Side-chain changes in a nanobody against a YgiT-type zinc finger protein

The starting design is a nanobody (VHH) of 112 residues, modelled against a YgiT-type zinc finger protein from Nocardioides, whose sequence here may represent a single domain. All structures and outcomes below are computed predictions, plausible but never measured.

Target sequence: MADVGEFPCVECGSSAVEVLRPHAVDRHGKLVVIRDVPMYECGSCGEVYLTPAVMKELDALVARLIAGGADEAIVHYQAA

Starting nanobody: EVQLVESGGGLVQAGGSLRLSCVASGIDLSLYLIAWYRQPPGNERDWVATIYLDRSNYADSVKGRFTVSRDNAKNTLYLQMNSLEPEDTATYYCWDGFNNIWGQGTLVTVSS

Folding the sequences together gives this model.
């Protein structure tokens, strides 16, 4: 059953489940690492999935850090 | 709110073809992991196919016979079913895997 925080992996058909993982962005020569990003990960093949809502928050966070002048940053994910 | 509505089910003879549709509202299907499931009479729901971005995968029982595709302009997912067998008889559902939202289902009956 695929109704509680998991779904069939599009690469291998095994279960992808909710996890927290780091996500790194290298943009305009600046490196931002965001920790504890909610995503799904296939336990069999390692394929990862980010929802559109999480992607939107990541883009906003990265944009703010770069606009603030950071060359490198390590931050934690925080949903609005 | 997110809603998925399936259509296109009906009665078809073995060896025939049928195309199911899943129309979404409240999300852009092109950004979500969407799957087709089916529930044969008196049985549990079985996974059929998944589509995410430009990738898709299928249960072994339907590989080579079923194809999932998406029309982004219509926010609609399709399941093309070819070489249908009586064992394909089921209610077919589309499912949004990120939001855990199911459609109401569309019945497919394959006669021998």

Residues are numbered sequentially along each chain, without an antibody numbering scheme. The nanobody sits on a largely nonpolar surface. In CDR1, its Tyr32 rests on target Pro52, and its Leu33 on target Phe7 and Tyr49, both strand residues. In CDR2, Thr50, Tyr52, Arg55 and Asn57 gather around Val10 in a target loop. Binder Tyr52 also meets target Tyr49, and Arg55 forms salt bridges with target Glu11 and Glu47. In CDR3, Trp95 lies against target Ala2 and Phe7, while Phe98 spans target Phe7, Tyr40, Tyr49, Thr51 and Pro52. Framework Trp47 covers target Pro8.

1. Q: What does T50W, in CDR2, do to the starting design?

A: Predicted affinity falls sharply. Binder Thr50 fits against target Val10, whereas the tryptophan mutant cannot be placed on the target with confidence. A large indole probably finds too little room where a short, branched side chain sits. The starting design is kept.

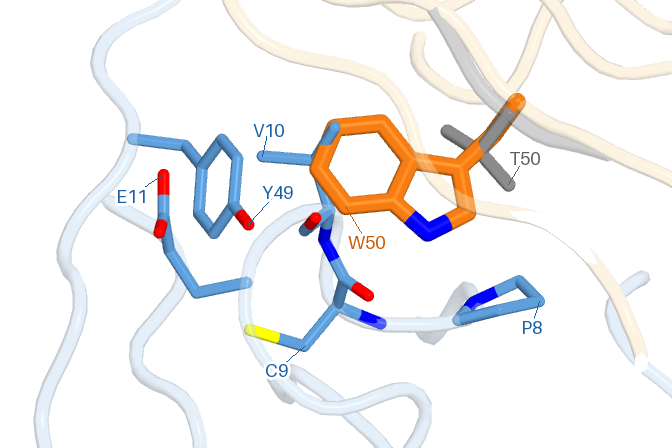
T50W laid onto the earlier design's pose near target Pro8, Val10 and Tyr49, with the old side chain gray, the new one orange and target residues blue. These views use one predicted model apiece and draw its polar contacts as dashes; the text counts only contacts that most of the models share.

2. Q: How does F98L, in CDR3, compare with the starting design?

A: The mutant is expected to be a much weaker binder, and is set aside. Binder Phe98 lies among target Phe7, Tyr40, Tyr49, Thr51 and Pro52, but with leucine no reliable arrangement emerges. Leucine is still hydrophobic, so the likely loss is the broad, flat ring that suits aromatic and proline neighbours.

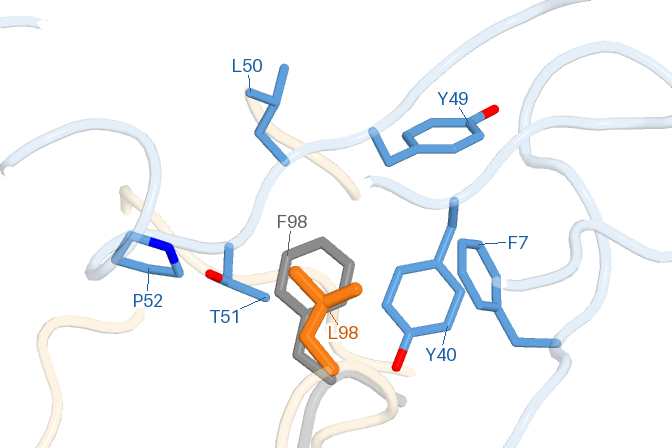
F98L with target Phe7, Tyr40, Tyr49 and Pro52.

3. Q: What happens with G97N+N100D, both in CDR3?

A: Computed binding goes down steeply, and neither change is kept. Binder Gly97 only grazes target Phe7, and Asn100 only brushes target Ala2, Asp3 and Val4. The mutant's position is uncertain. Asparagine might crowd Phe7, or the new aspartate might repel Asp3, but the paired changes cannot be judged separately.

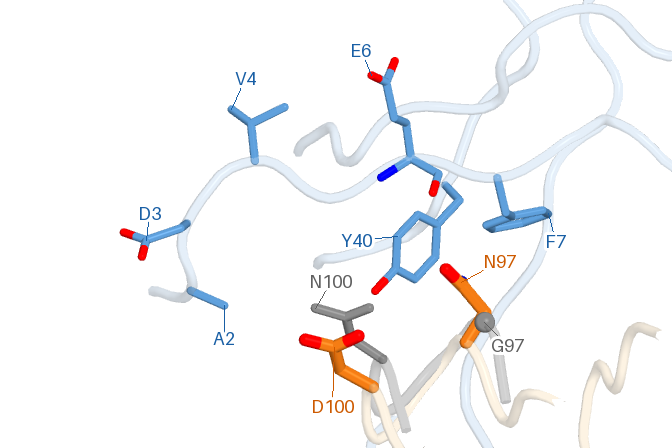
G97N+N100D with target Ala2, Asp3, Val4 and Phe7.

4. Q: How does F98M, in CDR3, fare?

A: It is a far poorer predicted binder than the starting design, which stays. The packing of binder Phe98 across the target's aromatic patch gives way to an unsettled model. Methionine is long and adaptable yet does not stand in for the ring, which, together with the leucine result, suggests that nonpolar character alone is insufficient.

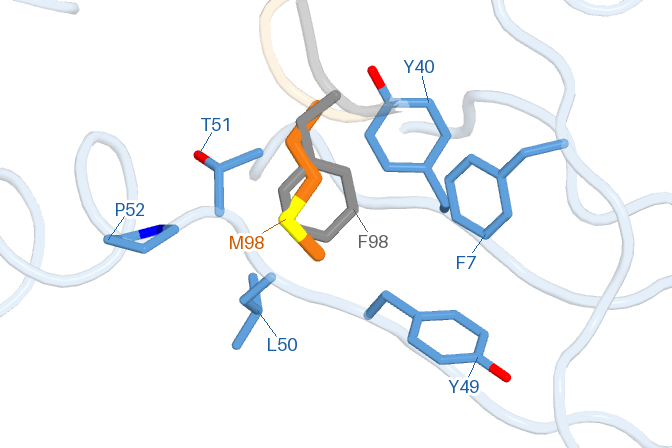
F98M with target Phe7, Tyr40, Tyr49 and Pro52.

5. Q: What is the effect of L33K, in CDR1?

A: There is a large fall in predicted affinity, so leucine remains. Binder Leu33 nestles against target Phe7 and Tyr49, while the lysine mutant finds no dependable fit. Burying a long, charged side chain in this nonpolar spot would probably cost too much in lost hydration.

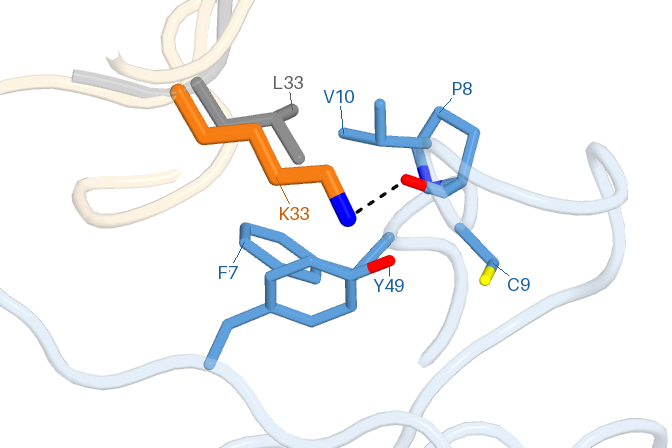
L33K with target Phe7, Val10 and Tyr49.

6. Q: Where does Y32R, in CDR1, leave the design?

A: Computed binding goes down a long way, and the change is dropped. Binder Tyr32 leans on Pro52 in a target helix; with arginine, the model cannot say how the proteins meet. Aromatic rings stack well on proline, and a flexible, charged side chain is probably a poor substitute.

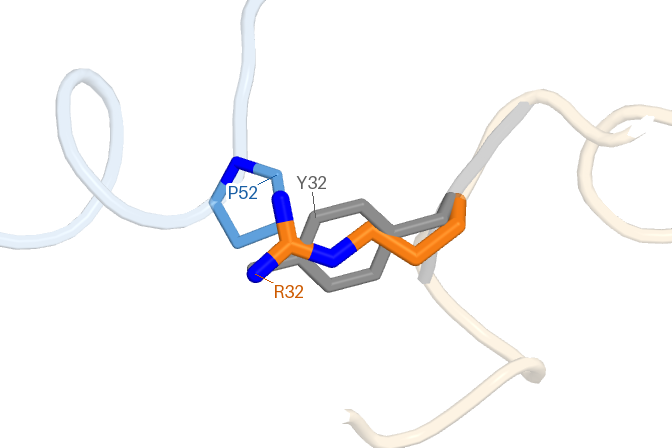
Y32R laid onto the earlier design's pose beside target Pro52.

7. Q: What does Y32S, in CDR1, do?

A: This mutant is expected to be a weaker binder than the starting design, which is retained. Serine is probably too short to cover target Pro52 as binder Tyr32 does, and the placement is again doubtful. Both replacements remove the ring, although the contacts do not explain why serine costs less than arginine.

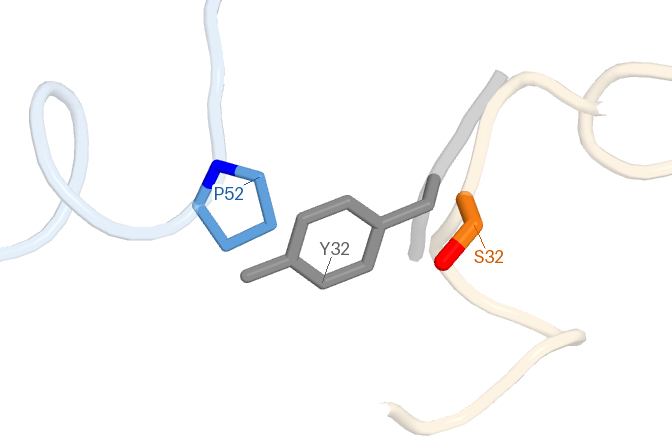
Y32S beside target Pro52.

8. Q: How does L33G, in CDR1, turn out?

A: Predicted affinity falls heavily, leaving the starting design in place. Glycine removes the side chain with which binder Leu33 meets target Phe7 and Tyr49, and no trustworthy complex results. It probably leaves a hollow at the interface and may also loosen the binder's backbone.

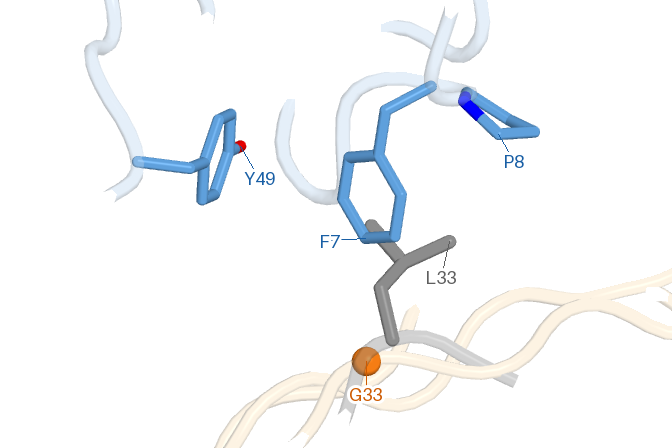
L33G with target Phe7, Pro8 and Tyr49.

9. Q: What comes of G97A, in CDR3?

A: Predicted affinity rises, and this mutant becomes the best design so far. Binder Gly97 hardly reaches target Phe7, but Ala97 sits firmly against it. Elsewhere, binder Arg55 adds close packing with target Glu11. A methyl group plausibly fills a small gap beside the ring without introducing a polar group, and may steady the loop.

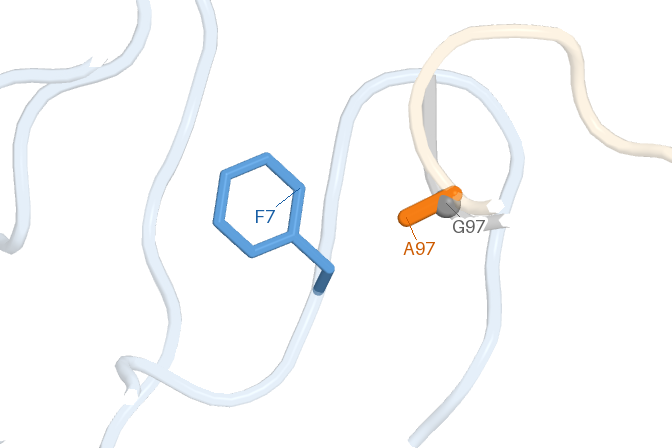
G97A beside target Phe7.

10. Q: With Ala97 in place, what does L33V, in CDR1, do?

A: Computed binding goes up, so Val33 joins Ala97 in the best design so far. Like leucine, valine contacts target Phe7 and Tyr49. The gains lie nearby: binder Thr50 forms a hydrogen bond to the backbone of target Pro8, and binder Phe98 reaches target Leu50. The shorter side chain seems to let the surfaces settle closer while still filling its own space.

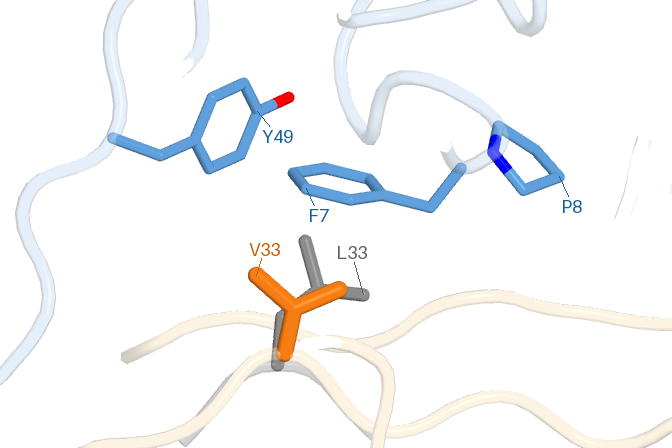
L33V with target Phe7, Pro8 and Tyr49.

11. Q: How does V33A, in CDR1, compare with the best design so far?

A: The mutant is a much poorer predicted binder, so Val33 stays. Alanine keeps the contact with target Phe7 but loses target Tyr49. Binder Tyr52 gains a hydrogen bond to the backbone of target Leu50, which apparently does not compensate. As with glycine, there is probably too little side chain to fill the site.

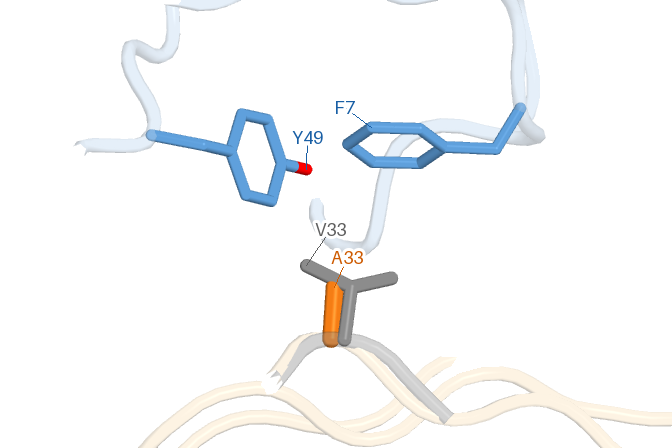
V33A with target Phe7 and Tyr49.

12. Q: What follows from W95L, in CDR3?

A: Predicted affinity falls, and tryptophan is retained. Binder Trp95 presses against target Ala2 and Phe7, whereas Leu95 only skims Ala2 and misses Phe7. The indole's breadth appears necessary to bridge the target's N-terminal loop and the strand that follows.

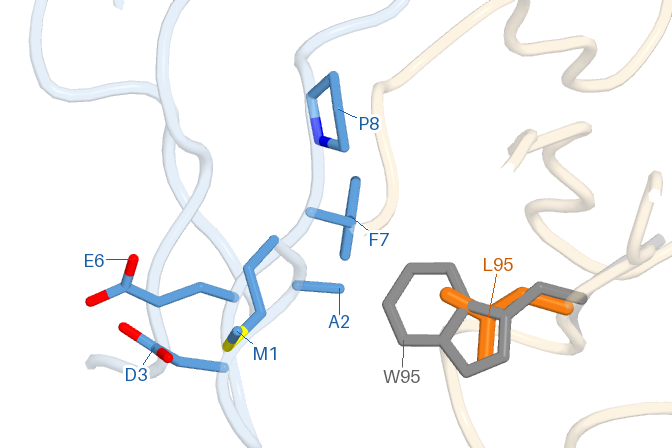
W95L with target Ala2, Asp3, Phe7 and Pro8.

13. Q: How does F98Y, in CDR3, fare?

A: Computed binding is about the same, and the best design so far keeps Phe98. Binder Tyr98 holds the contacts with target Phe7, Tyr40, Thr51 and Pro52 but gives up Tyr49 and Leu50. The contacts do not show why that loss costs so little. Still, tyrosine is tolerated where leucine and methionine are not, which points to the aromatic ring as the important feature.

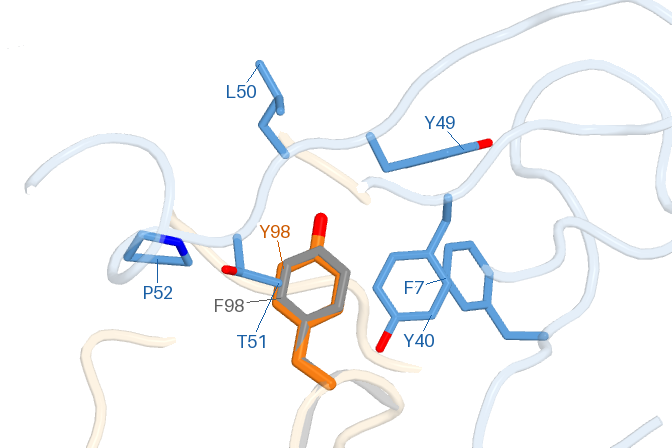
F98Y with target Phe7, Tyr40, Tyr49, Leu50 and Pro52.

14. Q: What is the effect of L31F, in CDR1?

A: Predicted affinity is essentially unchanged, and the change is not carried forward. In the best design so far, binder Leu31 rests against target Pro52, while Phe31 makes only glancing contact. This position probably lies at the rim, where looser packing matters little.

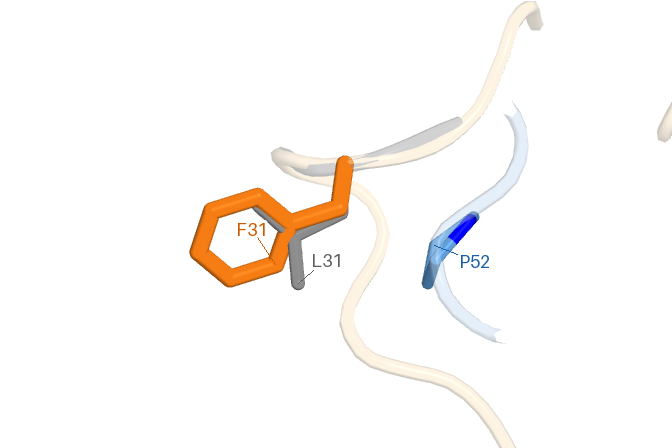
L31F beside target Pro52.

15. Q: What happens with Y52F+L53R, both in CDR2?

A: The mutant is expected to be a stronger binder and becomes the best design so far, alongside Val33 and Ala97. Binder Phe52 keeps tyrosine's contacts with target Val10 and Tyr49. Binder Leu53 has no consistent target contact, and Arg53 just brushes Met55 in a target helix. Removing a hydroxyl may suit the nonpolar site, or arginine may suit an exposed position near this acidic target. The contacts do not settle the reason, and neither change can be credited alone.

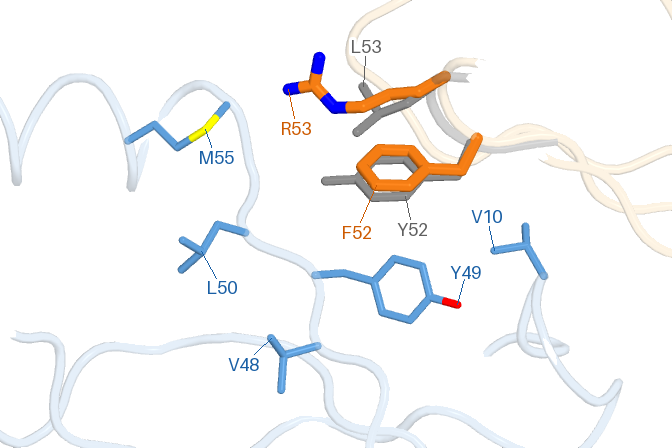
Y52F+L53R with target Val10, Tyr49 and Met55.

16. Q: In this background, what does V33L, in CDR1, do?

A: Computed binding goes down, so valine stays. Binder Leu33 still meets target Phe7 and Tyr49, but its neighbours suffer: Leu31 leaves target Pro52, Thr50 loses its hydrogen bond to the Pro8 backbone, and Phe98 lets go of target Leu50. This mirrors L33V and supports the inference that leucine holds the surfaces slightly apart.

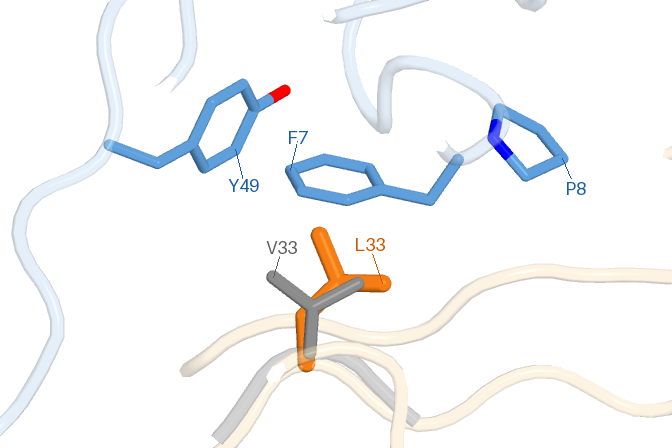
V33L with target Phe7, Pro8 and Tyr49.

The best design overall carries L33V+Y52F+L53R+G97A. It is a far better predicted binder than the starting design, and its interface is modelled with confidence.

Final nanobody: EVQLVESGGGLVQAGGSLRLSCVASGIDLSLYVIAWYRQPPGNERDWVATIFRDRSNYADSVKGRFTVSRDNAKNTLYLQMNSLEPEDTATYYCWDAFNNIWGQGTLVTVSS

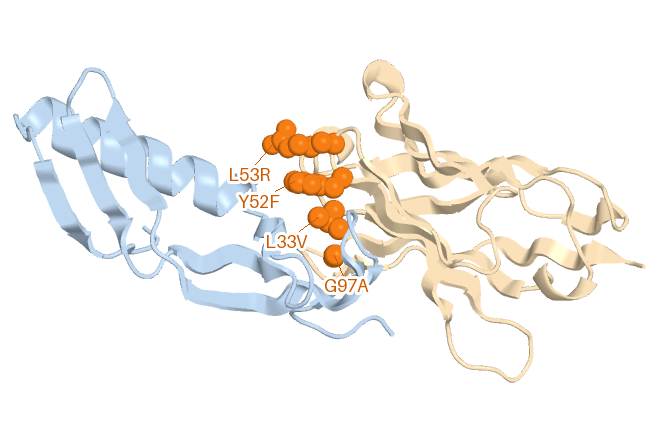
The whole final complex, with the target pale blue, the binder pale orange and the side chains changed by L33V+Y52F+L53R+G97A as orange spheres.

For this target, the predictions favor closely fitted nonpolar side chains around its Phe7, Tyr49 and Pro52. On the binder, that means an aromatic ring at 98, either phenylalanine or tyrosine, broad Trp95 and small Ala97 against target Phe7, and Tyr32 against target Pro52. Position 33 does best with valine, which is large enough to meet both target rings and compact enough for its neighbours to engage. Position 31 accepts leucine or phenylalanine.

Around target Val10, the predictions favor keeping the small binder Thr50, with its hydrogen bond to the Pro8 backbone, and adopting Phe52 and Arg53 as a pair. Binder Arg55 supplies salt bridges to target Glu11 and Glu47, Asn57 adjoins Val10, framework Trp47 covers target Pro8 and Gly13, and framework Tyr37 and Trp102 meet target Ala2, though none of these is tested by a change.

The predictions argue against tryptophan at binder position 50, replacing the rings at 32, 95 or 98 with nonaromatic side chains, lysine or anything smaller than valine at 33, and the combination G97N+N100D.